# Sequence changes in a minibinder against an Actinomycetes acyl carrier protein

Target, acyl carrier protein: MTTVSLDTIADDLRDPSLQLESALEGLDITEATSLTHDLQMDSLALVDFIVFLEGKYDISVADERLASIDTIGDVVALVNDLVAGGESLVNG

Starting minibinder, 90 residues: SHLKEALEEFLESLKDLFEEIREEFRLDITEEEKEELFDFLEEKLEAFEEEPDASDEELEKLMERLMRILIRYLFFIQFEKERRRRRRQQ

Here is the predicted structure of the unmutated complex.
């Protein structure tokens, strides 16, 4: 079972390489937390986060899906969808 | 050091790639957007240079990640700008 939890994605956001420490201070991460409004991610930060997730979970996110992401819940669903159908599963 | 020289050469190749993509696709990228992008990329290179154990595998992963960030950023902000222009025309 490769289900990625909200808590796991929340921990991913705390990775120093994403430089979100200030935006996350005092924030309670929920599925409704907006990347652009609550975390104030601009386009560069969004791209950075998605590329980070691609490397960590060995997934590939199409640009159309990147454009449709709004909340942390969207990210959790996206990662789980791609992990279930992607190369991160043991095939042999 | 050899690592520092390799990273500086890589950064220059990213600048060349940026200009090739901007010209080929006629992207509307402001000087401020270009500066923000390369400040971001340089910061990640500096962080790697300061603390890496210098494995070739880790260097390759960093270079791939930064190239992906550059390419995706350029097309994503172009997508957003084109979407805004179409809304204004309608």
């Amino acid at each position: 079972m490769t289900t990625v939890s909200l808590d796991t994605i929340a921990d991913d956001l705390r990775d120093p390489s994403l430089q979100l420490e200030s935006a996350l201070e005092g924030l309670d991460i929920t599925e409704a937390t907006s990347l652009t409004h609550d975390l104030q991610m601009d386009s560069l930060a969004l791209v950075d986060f998605i590329v980070f997730l691609e490397g960590k979970y060995d997934i590939s996110v199409a640009d159309e899906r990147l454009a449709s992401i709004d909340t942390i819940g969207d990210v959790v669903a996206l990662v789980n969808d791609l992990v279930a159908g992607g190369e991160s599963l043991v095939n042999g | 050091s050899h690592l520092k020289e390799a990273l500086e050469e890589f950064l220059e190749s990213l600048k060349d790639l940026f200009e090739e993509i901007r010209e080929e696709f006629r992207l509307d990228i402001t000087e401020e957007e270009k500066e923000e992008l390369f400040d971001f990329l340089e910061e990640k290179l500096e962080a790697f240079e300061e603390e890496p154990d210098a494995s070739d595998e880790e260097l390759e992963k960093l270079m791939e990640r930064l190239m992906r960030i550059l390419i995706r950023y350029l097309f994503f902000i172009q997508f957003e700008k084109e979407r805004r222009r179409r809304r204004r025309q309608q």

The site centres on a target helix that presents nonpolar Leu44, Val47, Val51 and Phe52 alongside acidic Asp48 and Glu54. It is flanked by the target segments Ser17 to Gln19 and Val61 to Ala67, and the binder meets it with helices 2 and 3.

All structures and outcomes here are computed rather than measured, with each effect inferred from how a model rates the predicted interface. Every mutant is made from, and compared with, the best binder design so far, called the template.

## 1. R65W

R65W, in helix 3, leaves predicted binding unchanged. Arg65 forms a salt bridge with target Asp48 and lies against Val51 and Phe52. Tryptophan keeps the nonpolar contacts, hydrogen-bonds to Asp48 and reaches Ser17, which may offset the lost charge pairing. Binder Glu43 loses its hydrogen bond to target Gln19. The starting design remains the template.

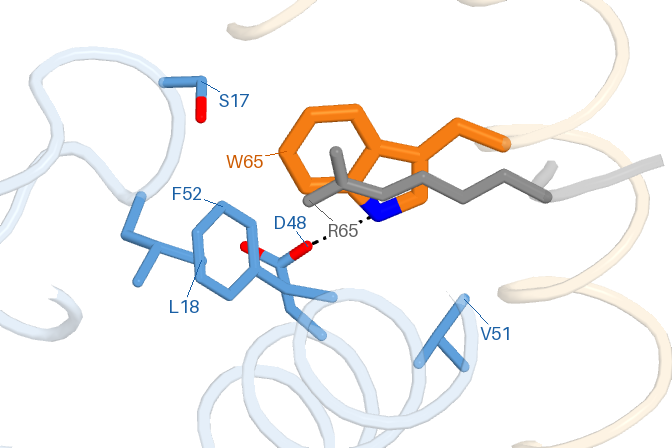
R65W with target Ser17, Asp48, Val51 and Phe52, showing the old side chain in gray, the new in orange and target residues in blue. In every panel, a dashed line is a polar contact in that particular model; only those that persist from model to model count as bonds in the text.

## 2. E43R, E51L, Y73F

With E43R, E51L and Y73F together, predicted affinity increases. In helix 2, Arg43 only grazes target Gln19, to which glutamate hydrogen-bonds, while loop position 51 has no steady target contact in either form. Phe73, lacking the tyrosine hydroxyl, stays on target Leu44 but leaves Ser43, and binder Phe76 and Phe79 gain contact with target Asp63. No single change can be credited, and all three enter the template.

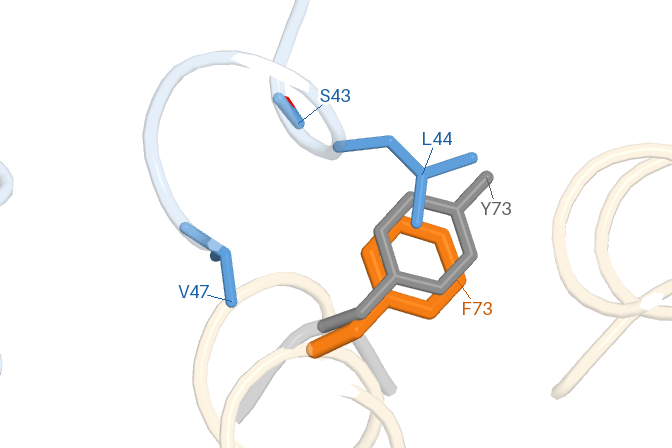
Y73F beside target Ser43, Leu44 and Val47.

## 3. R65T

The predicted effect of R65T is neutral. Short threonine gives up arginine's hydrogen bond to target Ser17, its salt bridge with Asp48 and its contact with Phe52, and merely brushes Val51. These interactions appear dispensable in this template, which keeps Arg65.

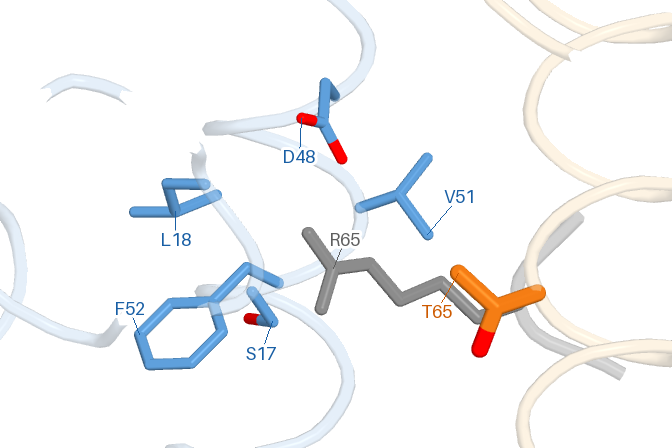
R65T with target Ser17, Asp48, Val51 and Phe52.

## 4. K44L, R68W, I69R

Combining K44L, R68W and I69R greatly reduces predicted binding, and the mutant is discarded. In the template, Lys44 bonds to target Asp48 and the Ser17 backbone, Arg68 touches target Val51, and Ile69 covers Asp48 and Val51. The mutant cannot be placed reliably, so its contacts are unknown. Losing the lysine charge or forcing arginine against a partly nonpolar surface could each contribute.

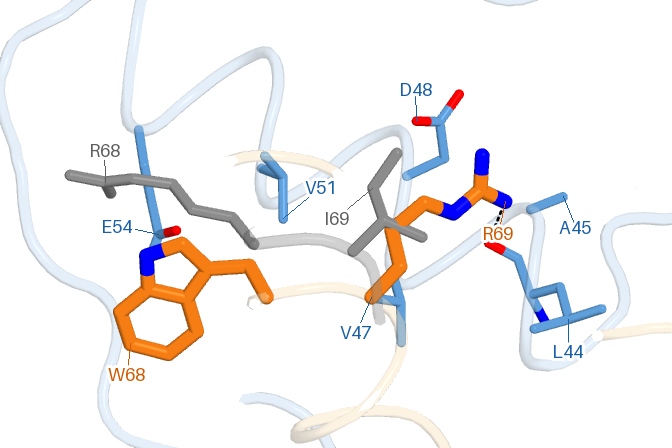
I69R and R68W with target Leu44, Val47, Asp48, Val51 and Glu54.

## 5. L37M

By the model, the L37M mutant is about as likely to bind as the template. Leu37, in helix 2, scarcely reaches target Leu44, whereas the longer methionine rests against it. The closer contact brings no evident benefit, and leucine stays.

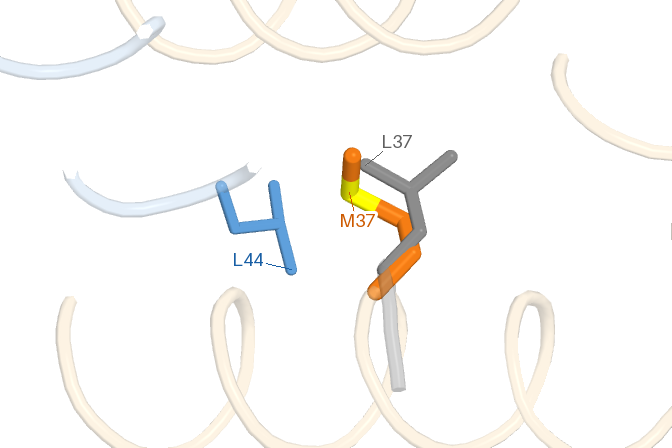
L37M beside target Leu44.

## 6. R65F, F76P, E80R

Predicted affinity decreases sharply with R65F, F76P and E80R, and none is kept. In the template, Arg65 engages target Ser17, Asp48 and Phe52, Phe76 sits among target Ser43, Val47, Asp63, Leu66 and Ala67, and Glu80 skims Ala67. The model finds no dependable arrangement for the mutant. Proline is a plausible cause, since it removes a well-packed ring and tends to break helices, but its effect is not isolated.

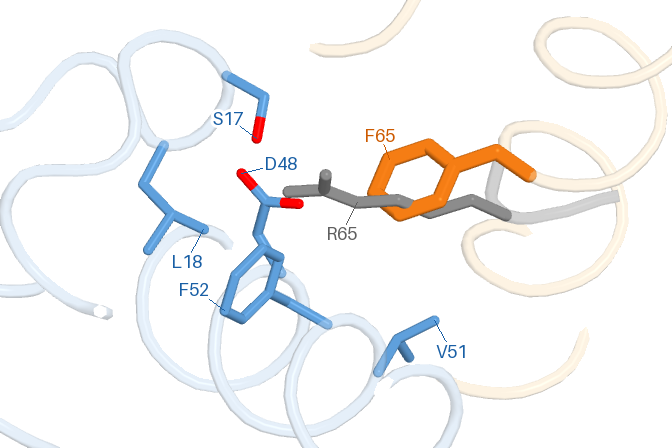
R65F with target Ser17, Asp48, Val51 and Phe52.

## 7. F40W, F76Y, F79L

Together, F40W, F76Y and F79L are predicted to diminish binding. Trp40 covers target Leu44 and Asp48, as phenylalanine does. The more polar Tyr76 gains target Leu46 but leaves Asp63 and Ala67, and the smaller Leu79 keeps Asp63 but loses Glu64 and Ala67. Poorer coverage of this flank may outweigh a new hydrogen bond from binder Lys44 to target Gln19. The phenylalanines are retained.

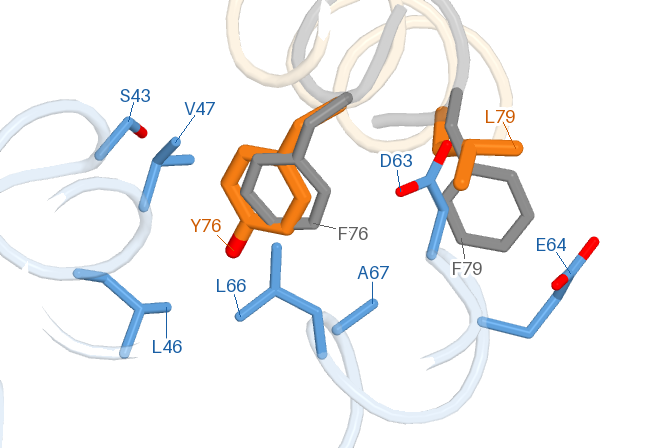
F76Y and F79L with target Leu46, Val47, Asp63, Glu64, Leu66 and Ala67.

## 8. R72K

R72K improves predicted binding and joins the template. Arg72, in helix 3, forms salt bridges with target Glu54 and Asp63 and a hydrogen bond to the Val61 backbone. Lysine keeps the Glu54 and Val61 interactions and lays its chain along Val47, Val51 and Glu54. This packing seems to outweigh losing both the Asp63 bridge and the contact of binder Phe76 with target Ser43.

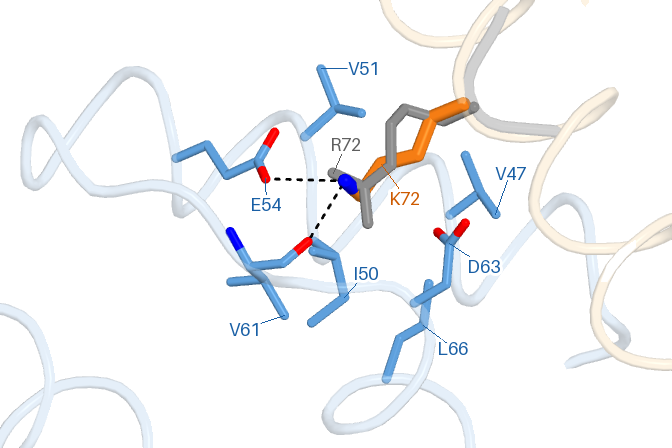
R72K with target Val47, Val51, Glu54, Val61 and Asp63.

## 9. F73Q

Predicted binding is unchanged by F73Q. Glutamine preserves the ring's contact with target Leu44 and adds a hydrogen bond to Ser43, while binder Phe76 loses touch with target Val47. Gain and loss may cancel, and Phe73 stays.

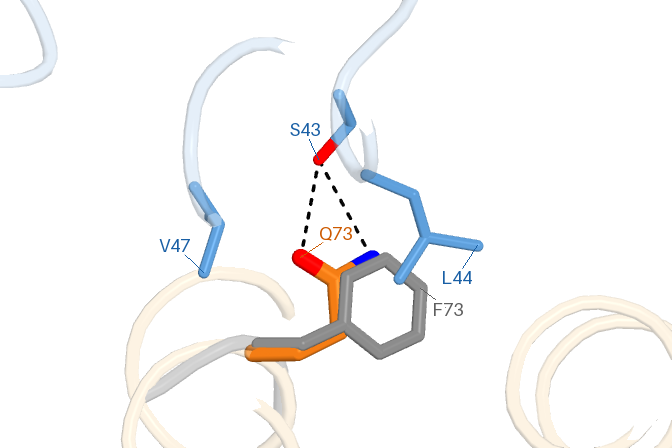
F73Q beside target Ser43, Leu44 and Val47.

## 10. F76M

F76M has a negative predicted effect and is not adopted. Methionine holds target Val47 and Leu66 and gains Ser43, but lacks the ring's contacts with Asp63 and Ala67. Binder Phe79 also leaves Asp63, while binder Lys72 shifts its contacts toward Asp63 and Leu66. The flexible chain probably covers this patch less well than a phenyl ring.

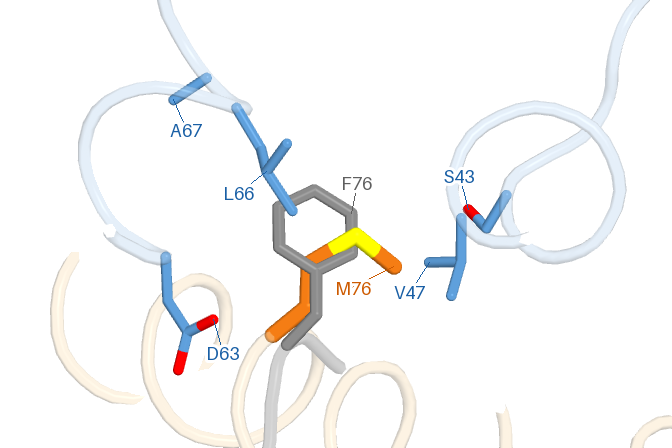
F76M with target Ser43, Val47, Asp63, Leu66 and Ala67.

## 11. I77M

With I77M, predicted affinity holds steady. Either side chain only grazes target Ser43, suggesting a peripheral position. Binder Lys72 gains contact with target Ile50 as binder Phe76 loses target Val47. The template keeps Ile77.

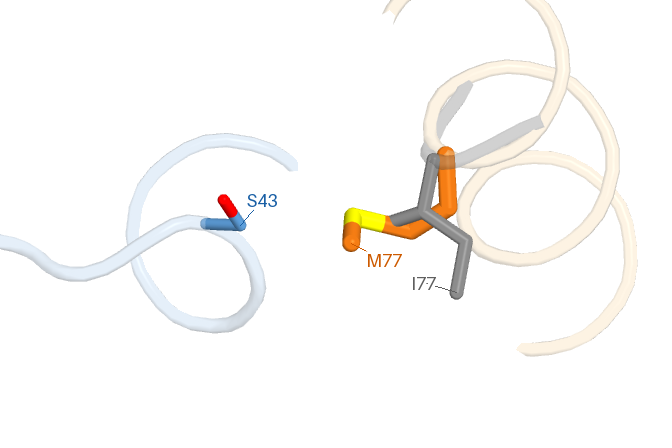
I77M beside target Ser43.

## 12. R83M

R83M is predicted to neither boost nor diminish binding, and is not carried forward. Arg83, late in helix 3, hardly reaches target Ala67, and methionine makes no lasting target contact, so little seems to be at stake here.

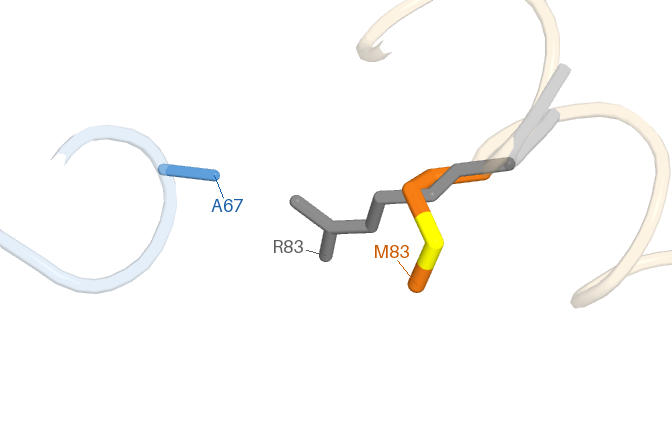
R83M near target Ala67.

## 13. I69M

I69M is predicted to boost binding, and this mutant becomes the template. Isoleucine touches target Asp48 and Val51, whereas the longer, unbranched methionine also reaches Leu44 and Val47, probably filling the centre of the interface better. Binder Leu37 now meets Leu44, and binder Lys44 and Arg65 gain hydrogen bonds to the target backbone at Leu18 and Ser17, respectively.

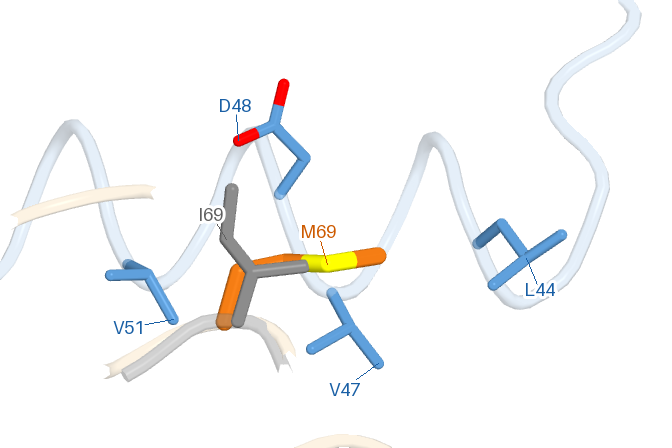
I69M with target Leu44, Val47, Asp48 and Val51.

## 14. F75D

F75D leaves predicted affinity about the same. Phe75 makes only glancing contact with target Asp63, and aspartate puts a like charge near it. Solvent exposure may soften the expected repulsion. Phe75 is retained.

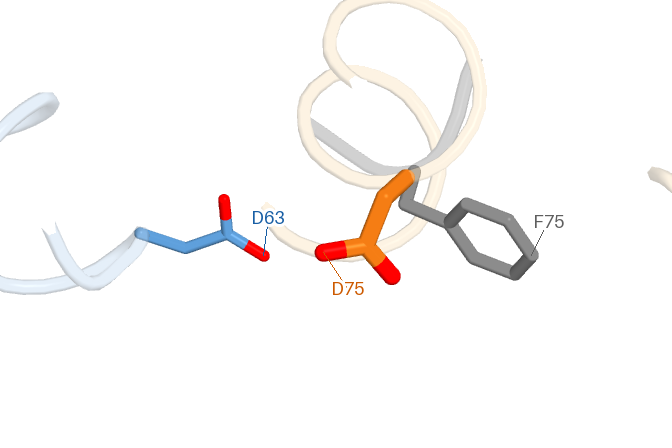
F75D near target Asp63.

## 15. A47M, L62K, R65L

The mutant carrying A47M, L62K and R65L is less likely to bind, by the model, and is set aside. Binder Met47 extends beyond alanine's reach onto target Pro16, Ser17 and Gln19, while position 62 still only skims Ser17. Leu65 keeps target Val51 but loses Phe52 and all of arginine's polar bonds, and binder Lys44 loses its bond to target Leu18. A weaker polar network may contribute, although the earlier tolerance of R65T cautions against blaming position 65 alone.

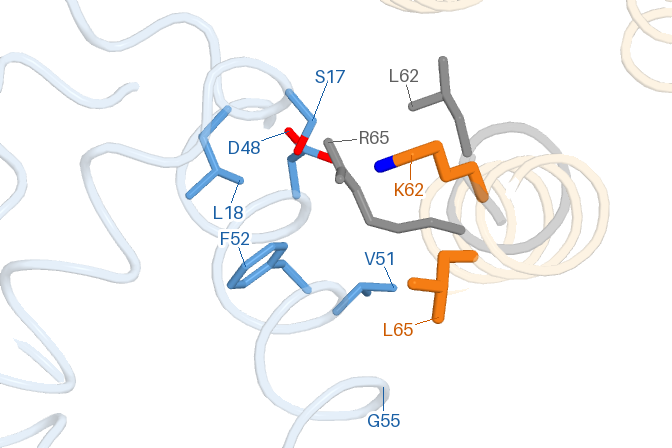
R65L and L62K with target Ser17, Leu18, Asp48, Val51 and Phe52.

## 16. L37A, F40Y, R65K

Predicted binding is reduced by L37A, F40Y and R65K together, so the template stands. Small Ala37 nearly loses target Leu44, while Tyr40 keeps the ring's contacts and adds a hydrogen bond to target Asp48. Lys65 retains Asp48 and Phe52 but not Ser17 or Val51. Binder Met69 also leaves target Leu44 and Val51, and binder Phe73 leaves target Val47, suggesting looser central packing.

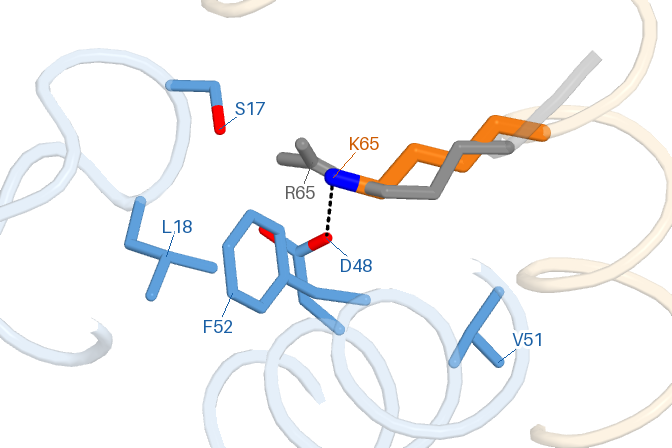
R65K with target Ser17, Asp48, Val51 and Phe52.

## 17. K44M, R65K, E80D

The joint predicted effect of K44M, R65K and E80D is strongly negative, and none is adopted. Uncharged Met44 loses lysine's salt bridge with target Asp48, its backbone bonds to Ser17 and Leu18, and its contact with Gln19. Lys65 keeps Asp48 and Val51 but loses Ser17 and Phe52, and Asp80 gives up a faint contact with target Ala67. Packing on target Leu44 and Ala45 also thins. Removal of binder Lys44 is a likely contributor, though it is not tested alone.

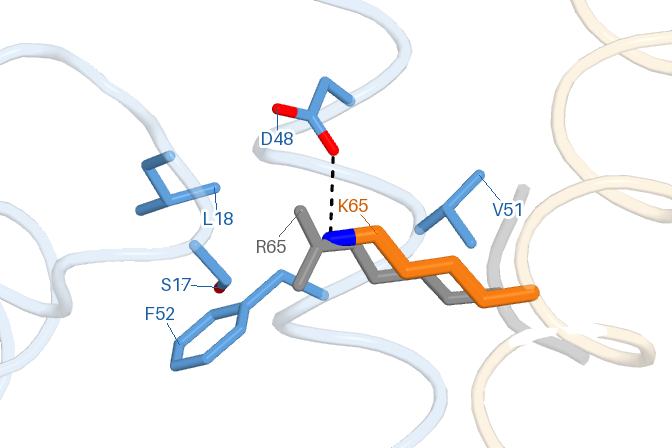
R65K among target Ser17, Leu18, Asp48, Val51 and Phe52.

## 18. E36Q, M69E, R83L

E36Q, M69E and R83L bring a large decrease in predicted affinity and are discarded. Binder positions 36 and 83 have little or no target contact before or after. Glu69 loses methionine's reach to target Leu44 and Val47 and sets a negative charge beside Asp48, plausibly the main penalty. Binder Lys44 and Arg65 each lose a bond to the target backbone, and a new salt bridge from binder Arg68 to target Glu54 does not compensate.

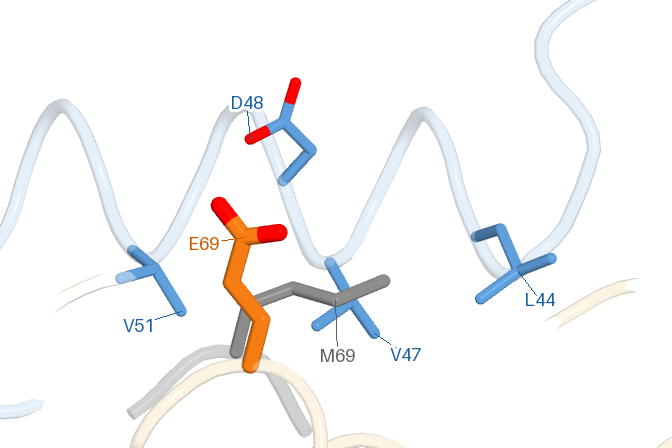
M69E with target Leu44, Val47, Asp48 and Val51.

## 19. F73H

F73H has a neutral predicted effect and is not kept. Histidine remains against target Ser43 and Leu44 but lacks phenylalanine's contact with Val47. As with glutamine, a polar side chain that still meets Leu44 appears acceptable.

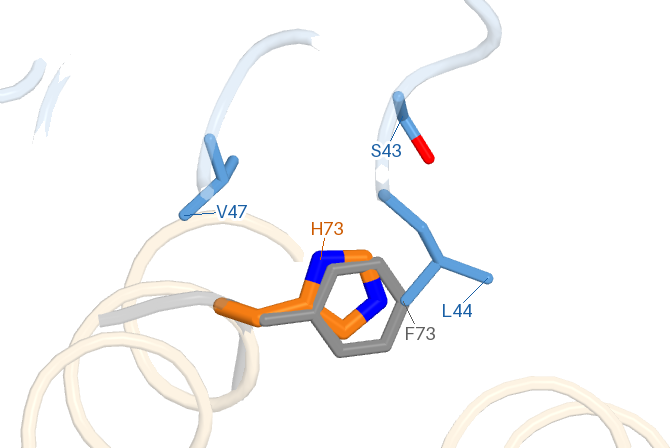
F73H beside target Ser43, Leu44 and Val47.

## Final design and what the predictions favor

The best design is mutant 13, which carries E43R, E51L, I69M, R72K and Y73F. Its predicted binding is greatly improved over the start, and its interface is modelled with confidence.

Final sequence: SHLKEALEEFLESLKDLFEEIREEFRLDITEEEKEELFDFLERKLEAFEELPDASDEELEKLMERLMRMLIKFLFFIQFEKERRRRRRQQ

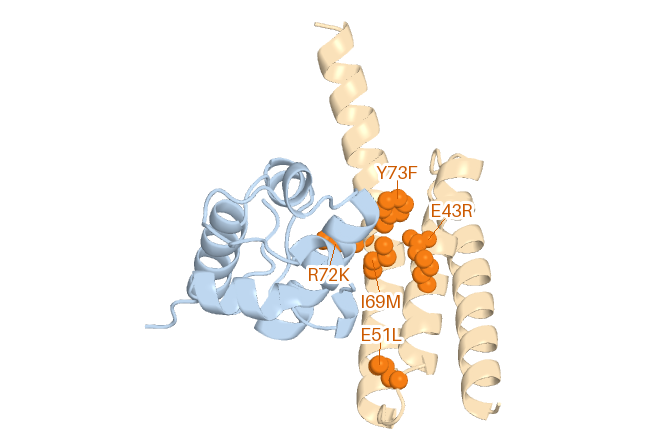
The final complex, with the target pale blue, the binder pale orange and side chains that differ from the start as orange spheres.

The predictions favor close nonpolar coverage of target Leu44, Val47 and Val51. At binder position 69, methionine does better than isoleucine, with Leu37, Phe40 and Phe73 packing nearby. At position 76, phenylalanine is preferred to methionine, and together with Phe79 it covers the target flank from Asp63 to Ala67.

They also favor positive side chains that join target acids to nearby backbone. Lysine does better than arginine at binder position 72, linking target Glu54 and Val61 while covering the central valines. Binder Lys44 links target Asp48 to Ser17 and Leu18, and both mutants lacking it fare far worse, although each carries other changes. Binder Arg65 shares this network but seems less essential, since tryptophan and threonine are tolerated in earlier templates.

Binder position 73 accepts glutamine or histidine, and the single changes at peripheral positions 75, 77 and 83 make little predicted difference. On the less direct evidence of combined changes, the predictions argue against a charge at 69, a nonpolar replacement for Lys44 and proline at 76.